The target is a DUF4476 domain-containing protein from Rotaria.

Target sequence: MNSMAFDSLVDSVNETGFSNDRVDIIKTTISAAGIVSPSQVAQLLDLIQFSDGKLEVAKWAFDYIHYYDRALYPSVVGKALPFSDAKAELNEHIRRY

Starting minibinder sequence: SIEEAIRSVLSGEEYYRFMRTFRRFRAERARRRNEEDERESDSTILRKLLRVLVAIAAEERSQ

Folding the sequences together gives this model.
Amino acid sequence: MNSMAFDSLVDSVNETGFSNDRVDIIKTTISAAGIVSPSQVAQLLDLIQFSDGKLEVAKWAFDYIHYYDRALYPSVVGKALPFSDAKAELNEHIRRY
Amino acid sequence: SIEEAIRSVLSGEEYYRFMRTFRRFRAERARRRNEEDERESDSTILRKLLRVLVAIAAEERSQ
Repeated sequence: MNSMAFDSLVDSVNETGFSNDRVDIIKTTISAAGIVSPSQVAQLLDLIQFSDGKLEVAKWAFDYIHYYDRALYPSVVGKALPFSDAKAELNEHIRRY
Repeated sequence: SIEEAIRSVLSGEEYYRFMRTFRRFRAERARRRNEEDERESDSTILRKLLRVLVAIAAEERSQ
């Protein structure tokens, strides 16, 4: 995602109090932008208050990662997930690709 | 209206895809948890998304 769009997304998320609204904004924006980096996803996960919302975004965003960056996803994005079962679920999702 | 503003930034096909995706997420969210989780109105969220859509459109023109 370009830096202007990403900074605007971060600002919009920070202005939004409810965790589920943050998730909806993030998922909708990633779909509209059509592309996001593993580093950008990790930063967005830190803006989500709850582990289930973090995991939902992490699984959703993988479709929008450039093919050559996908190898970085488990280490970069998985690091932003707080629990080993969430990391395992993300790795299982990725394995299906 | 907020919808008219979004339509001015997106193509007709992009607009319908965007709105379908957004409405699906909002409806799925409401259904998964009853009304225990608070949320802003769809219009409030769409206004936040408009600012991001403008930034996305600016990138597309520069490429």

Every structure and binding outcome described here is computed rather than measured.

## Candidate 1: Arg29→Val

The Arg29→Val variant is predicted to lose affinity, so the starting design remains the baseline. In binder helix 2, Arg29 forms salt bridges with target Asp24 and Glu56 and lies against Asn20 and Val23. Valine still touches Asn20 and Asp24 but cannot pair with acids, which probably explains the loss.

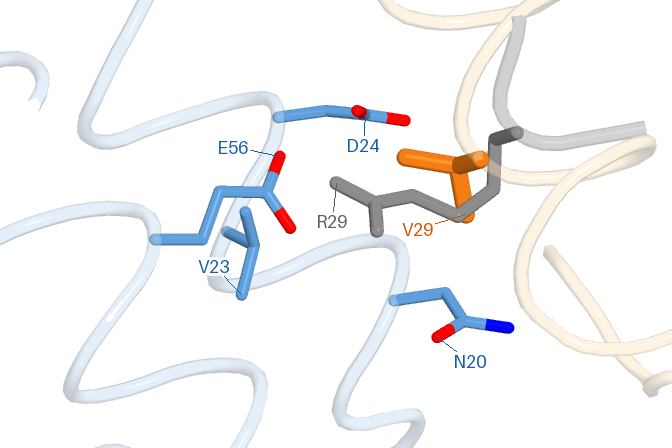
Arg29→Val, with the old side chain gray, the new one orange, and target Asn20, Val23, Asp24 and Glu56 blue. These views use one predicted model apiece and draw its polar contacts as dashes; the text goes by what most predictions agree on, which may be fewer bonds.

## Candidate 2: Leu49→Gln and Ala58→Met

Predicted binding deteriorates sharply after Leu49→Gln and Ala58→Met, both in helix 3. Leu49 rests on target Ile25 and Thr28. Glutamine stays against Ile25 and hydrogen-bonds to Thr28 and Thr29, while binder Phe18 loses contact with Thr28. Ala58 only grazes target Met4, and methionine finds no lasting partner. The new hydrogen bonds evidently fail to compensate, but neither substitution can be blamed alone.

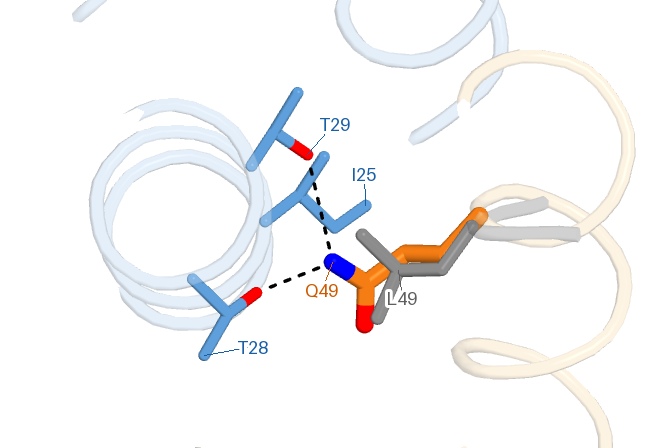
Leu49→Gln beside target Ile25, Thr28 and Thr29.

## Candidate 3: Arg24→Gln and Val52→His

Once Arg24→Gln and Val52→His are made, the binder is expected to grip far more loosely than the baseline. In helix 2, position 24 gives up a faint contact with target Trp60. In helix 3, histidine keeps valine's contacts with target Ser8, Leu9 and Thr29 and adds hydrogen bonds to Ser8 and Ser12. However, binder Lys48 loses its hold on target Ile25 and the Glu15 backbone. The larger ring may crowd this site, although its effect is not isolated.

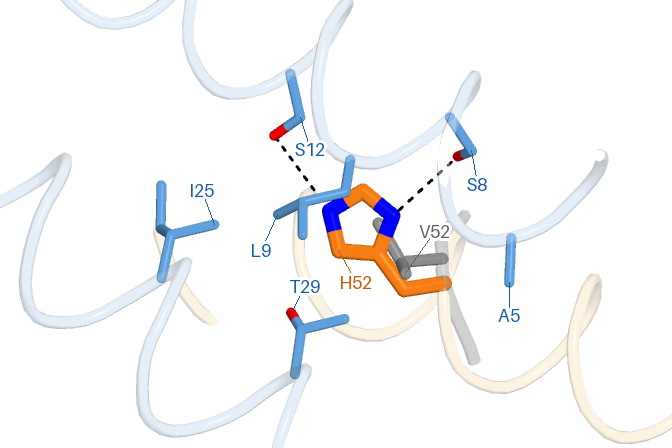
Val52→His among target Ala5, Ser8, Leu9, Ser12, Ile25 and Thr29.

## Candidate 4: Arg51→Pro and Glu60→Arg

With Arg51→Pro and Glu60→Arg introduced in helix 3, predicted affinity rises, and both enter the baseline. Proline surrenders a salt bridge to target Glu15 and only brushes Ser8 and Ser12. Arg60 hydrogen-bonds to the backbone of target Ala32, whereas glutamate has no stable partner.

Nearby, binder Val52 gains a backbone hydrogen bond with target Ser8, and binder Lys48 trades its hydrogen bond to target Thr16 for packing. Proline usually disturbs a helix, so a local adjustment may help here, as may the new arginine contact. The credit cannot be divided between them.

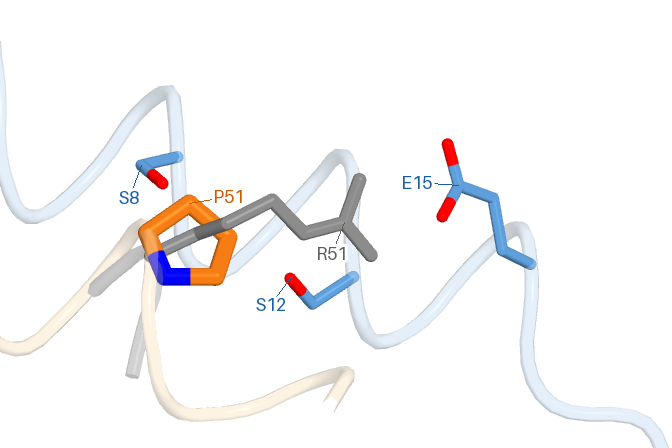
Arg51→Pro near target Ser8, Ser12 and Glu15.

## Candidate 5: Phe25→Ile

Swapping in Phe25→Ile is predicted to give a stronger binder, and the substitution joins the baseline. From helix 2, isoleucine retains the ring's contacts with target Lys27, Thr28 and Trp60 and adds Asp24. Binder Glu40 also settles against target Asp21. A compact, branched hydrophobe may fit this surface more closely than a broad aromatic ring.

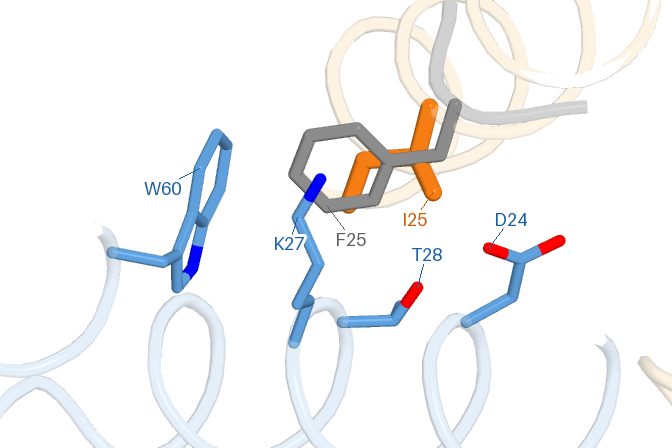
Phe25→Ile with target Asp24, Lys27, Thr28 and Trp60.

## Candidate 6: Arg29→Ser

The Arg29→Ser variant loses affinity in the prediction and is set aside. Arginine's salt bridges to target Asp24 and Glu56 disappear, along with its contact with Asn20, and serine makes no persistent contact in this model. As with valine, the likely cost is charge pairing lost without adequate replacement.

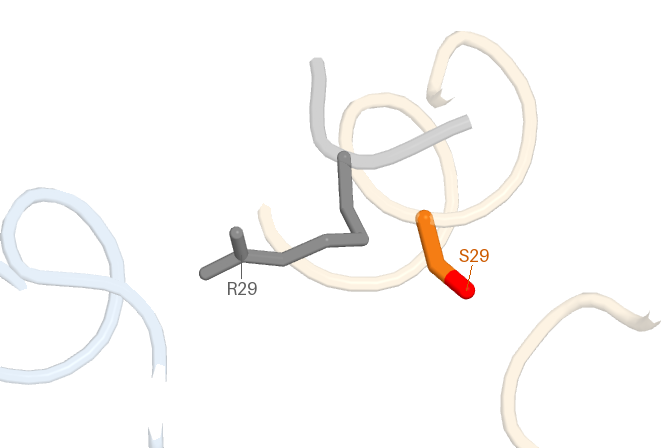
Arg29→Ser, with the old binder laid onto the new pose and no target residue close enough to draw.

## Candidate 7: Glu38→Asn and Leu49→His

Modelled binding remains comparable after Glu38→Asn and Leu49→His, so the baseline stands. In the loop between helices 2 and 3, asparagine lies against target Phe18 as glutamate does. Histidine preserves leucine's contacts with target Ile25 and Thr28, though binder Lys48 slips off target Thr16. The retained packing may explain the tolerance.

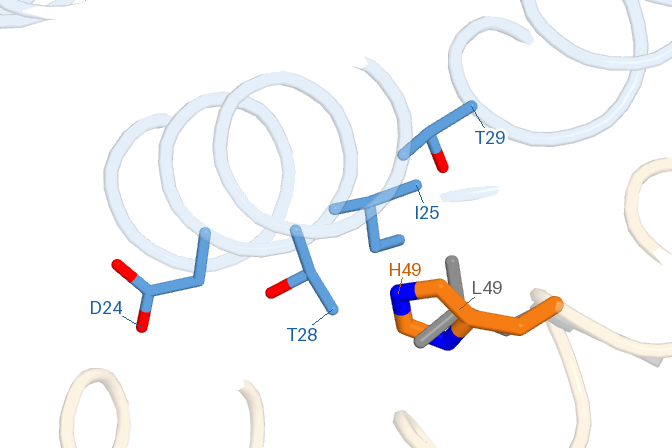
Leu49→His beside target Asp24, Ile25, Thr28 and Thr29.

## Candidate 8: Phe18→Gln

Once Phe18→Gln is made in helix 2, the binder is expected to hold the target more loosely than the baseline does. The binder's phenylalanine rests on target Thr28, whereas glutamine meets Ala32 instead. A polar amide is plausibly a poor replacement for a ring that can shield threonine's methyl group from water.

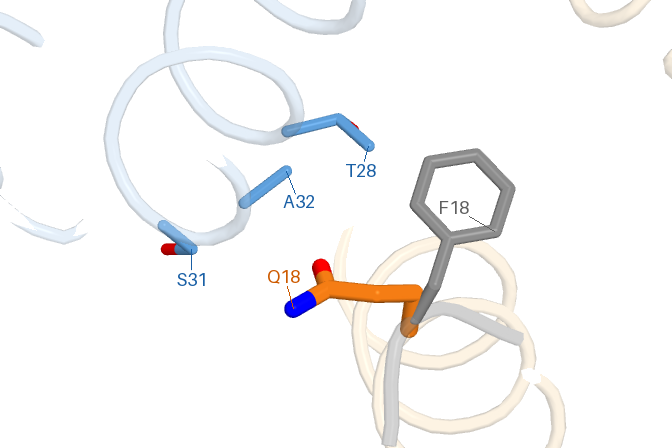
Binder Phe18→Gln near target Thr28, Ser31 and Ala32.

## Candidate 9: Ser8→Ala and Asp37→Glu

With Ser8→Ala and Asp37→Glu introduced, computed affinity holds steady, and neither is kept. Binder position 8, in helix 1, has no regular contact with the target in either form. In the loop, lengthening Asp37 removes its hydrogen bond to target Asn20, which suggests that this bond contributes little.

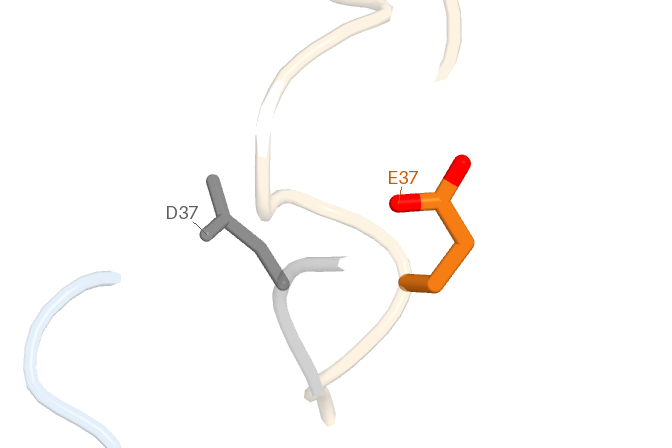
Asp37→Glu, with the old binder laid onto the new pose and no target residue near enough to show.

## Candidate 10: Arg29→Ser and Glu38→Asn

Swapping in Arg29→Ser and Glu38→Asn is predicted to leave about as good a binder, and the baseline is unchanged. This time serine hydrogen-bonds to target Asp24 and binder Arg33 reaches target Asn20, while Asn38 only skims target Phe18. The new contacts may offset the missing salt bridges, though they do not explain why serine behaves differently than it does alone.

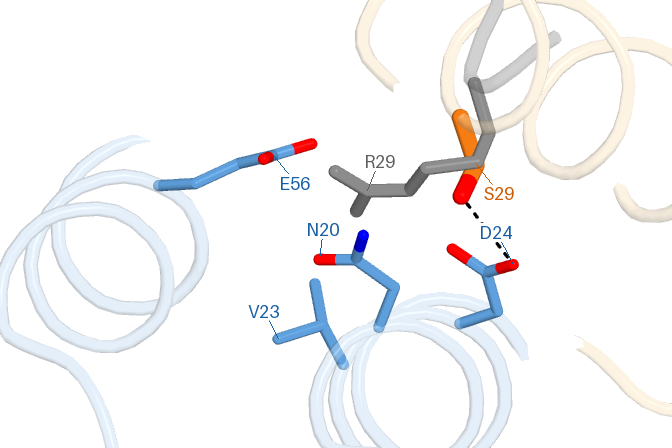
Arg29→Ser with target Asn20, Val23, Asp24 and Glu56.

## Candidate 11: Arg32→Lys

The Arg32→Lys variant is expected to keep the baseline's affinity and is not adopted. Lysine preserves the salt bridge from helix 2 to target Glu56 and avoids arginine's close approach to the positive target Lys27. Either cation appears to serve.

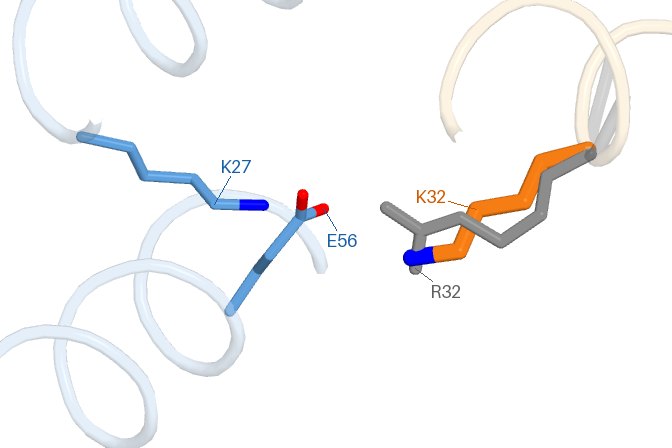
Arg32→Lys near target Lys27 and Glu56.

## Candidate 12: Lys48→Arg and Leu49→Val

Predicted binding stays comparable after Lys48→Arg and Leu49→Val, and neither is carried forward. Arginine retains lysine's backbone hydrogen bond with target Ser12 and its contact with target Ile25. It hydrogen-bonds to target Thr16 and lies against Glu15, reversing lysine's roles at those residues. Valine keeps target Ile25 but exchanges Thr28 for Thr29. Helix 3 seems to cover much the same surface either way.

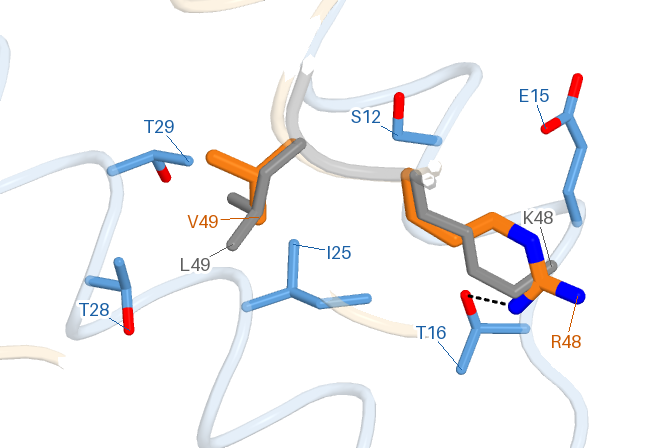
Lys48→Arg and Leu49→Val with target Ser12, Glu15, Thr16, Ile25, Thr28 and Thr29.

## Candidate 13: Leu49→His

With Leu49→His alone, the binder is modelled to grip about as tightly as the baseline, which keeps leucine. Histidine again meets target Ile25 and Thr28, so some polarity appears acceptable here. Binder Val52 loses its backbone hydrogen bond with target Ser8, suggesting that this bond is dispensable.

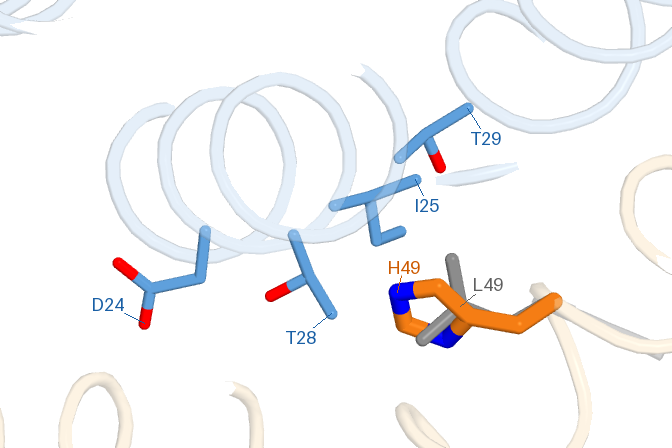
Leu49→His with target Asp24, Ile25, Thr28 and Thr29.

## Candidate 14: Glu38→Asn

With Glu38→Asn introduced by itself, predicted affinity is about level, and the baseline stays. Asparagine maintains the contact with target Phe18, which apparently needs no negative charge. Binder Glu35 gains a contact with target Asn20 but also approaches the like-charged target Asp52.

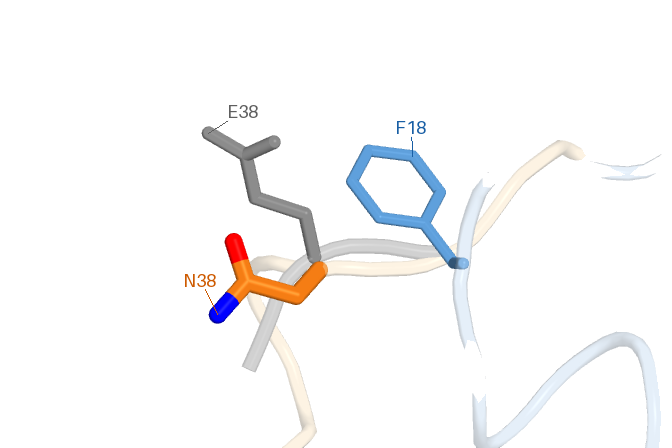
Glu38→Asn beside target Phe18.

## Candidate 15: Glu38→Gln

Swapping in Glu38→Gln gives a binder of similar computed strength and leaves the baseline in place. Glutamine has glutamate's length without its charge and still leans on target Phe18, further evidence that the acid is optional.

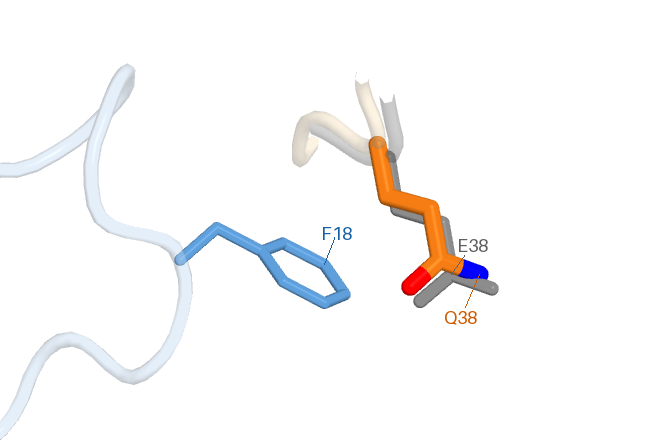
Glu38→Gln beside target Phe18.

## Candidate 16: Asp37→Glu and Glu38→Asn

The variant combining Asp37→Glu and Glu38→Asn is predicted to match the baseline's affinity and does not replace it. Position 37 again loses its hydrogen bond to target Asn20, while position 38 stays against target Phe18. This stretch of loop seems to tolerate both changes at once.

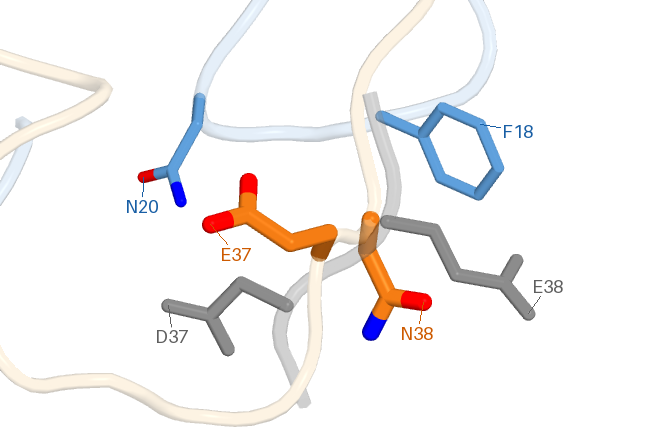
Glu38→Asn and Asp37→Glu near target Phe18 and Asn20.

## Candidate 17: Phe22→Met and Glu40→Asp

Modelled binding deteriorates after Phe22→Met and Glu40→Asp, and both are dropped. In helix 2, methionine keeps phenylalanine's contact with target Thr28. In the loop, aspartate keeps the contacts with target Phe18 and Asp21, including the backbone hydrogen bond, but brings its negative charge close to Asp21. Repulsion, loss of the aromatic ring, or both may be responsible.

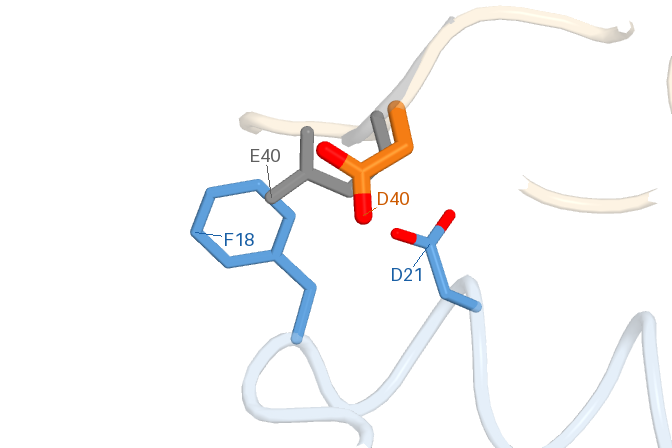
Glu40→Asp near target Phe18 and Asp21.

## What the predictions favor

The best design is candidate 5, which carries Phe25→Ile, Arg51→Pro and Glu60→Arg. It is predicted to bind far better than the starting design, and its interface is modelled with confidence.

Final sequence: SIEEAIRSVLSGEEYYRFMRTFRRIRAERARRRNEEDERESDSTILRKLLPVLVAIAAERRSQ

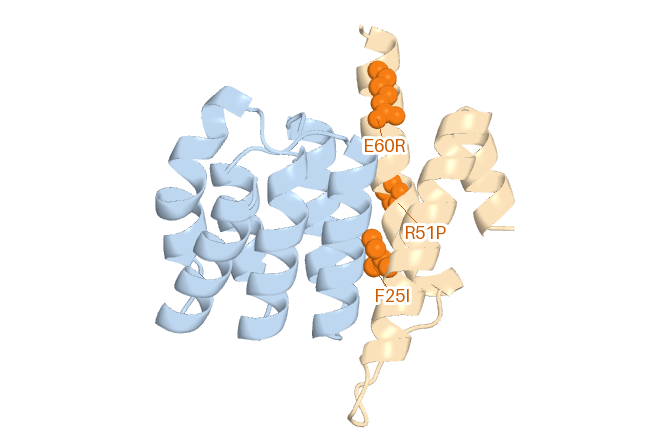
The final complex, with the target pale blue, the binder pale orange and the side chains that differ from the start as orange spheres.

The predictions favor nonpolar packing around target Thr28, supplied by binder Phe18, Phe22, Ile25 and Leu49. Isoleucine outperforms phenylalanine at binder position 25, while position 49 also accepts histidine, or valine alongside Arg48. Binder Val52, Ala55 and Ile56 extend this surface along helix 3, where Pro51 and Arg60 are favored as a pair.

Target Asp21, Asp24 and Glu56 are met by positive side chains at binder positions 26, 29 and 32. Lysine serves at 32, and arginine is the safest choice at 29, where serine keeps pace only alongside Asn38. Binder loop positions 37 and 38 accept the similar polar residues tried.

In the binder, the predictions discourage glutamine at 18 and shortening Arg29 on its own. Gln49, His52 and Asp40 also warrant caution, though each is tested only with a second substitution. Extra hydrogen bonds alone are a poor guide on this target, since the candidates with the largest predicted losses both gain them.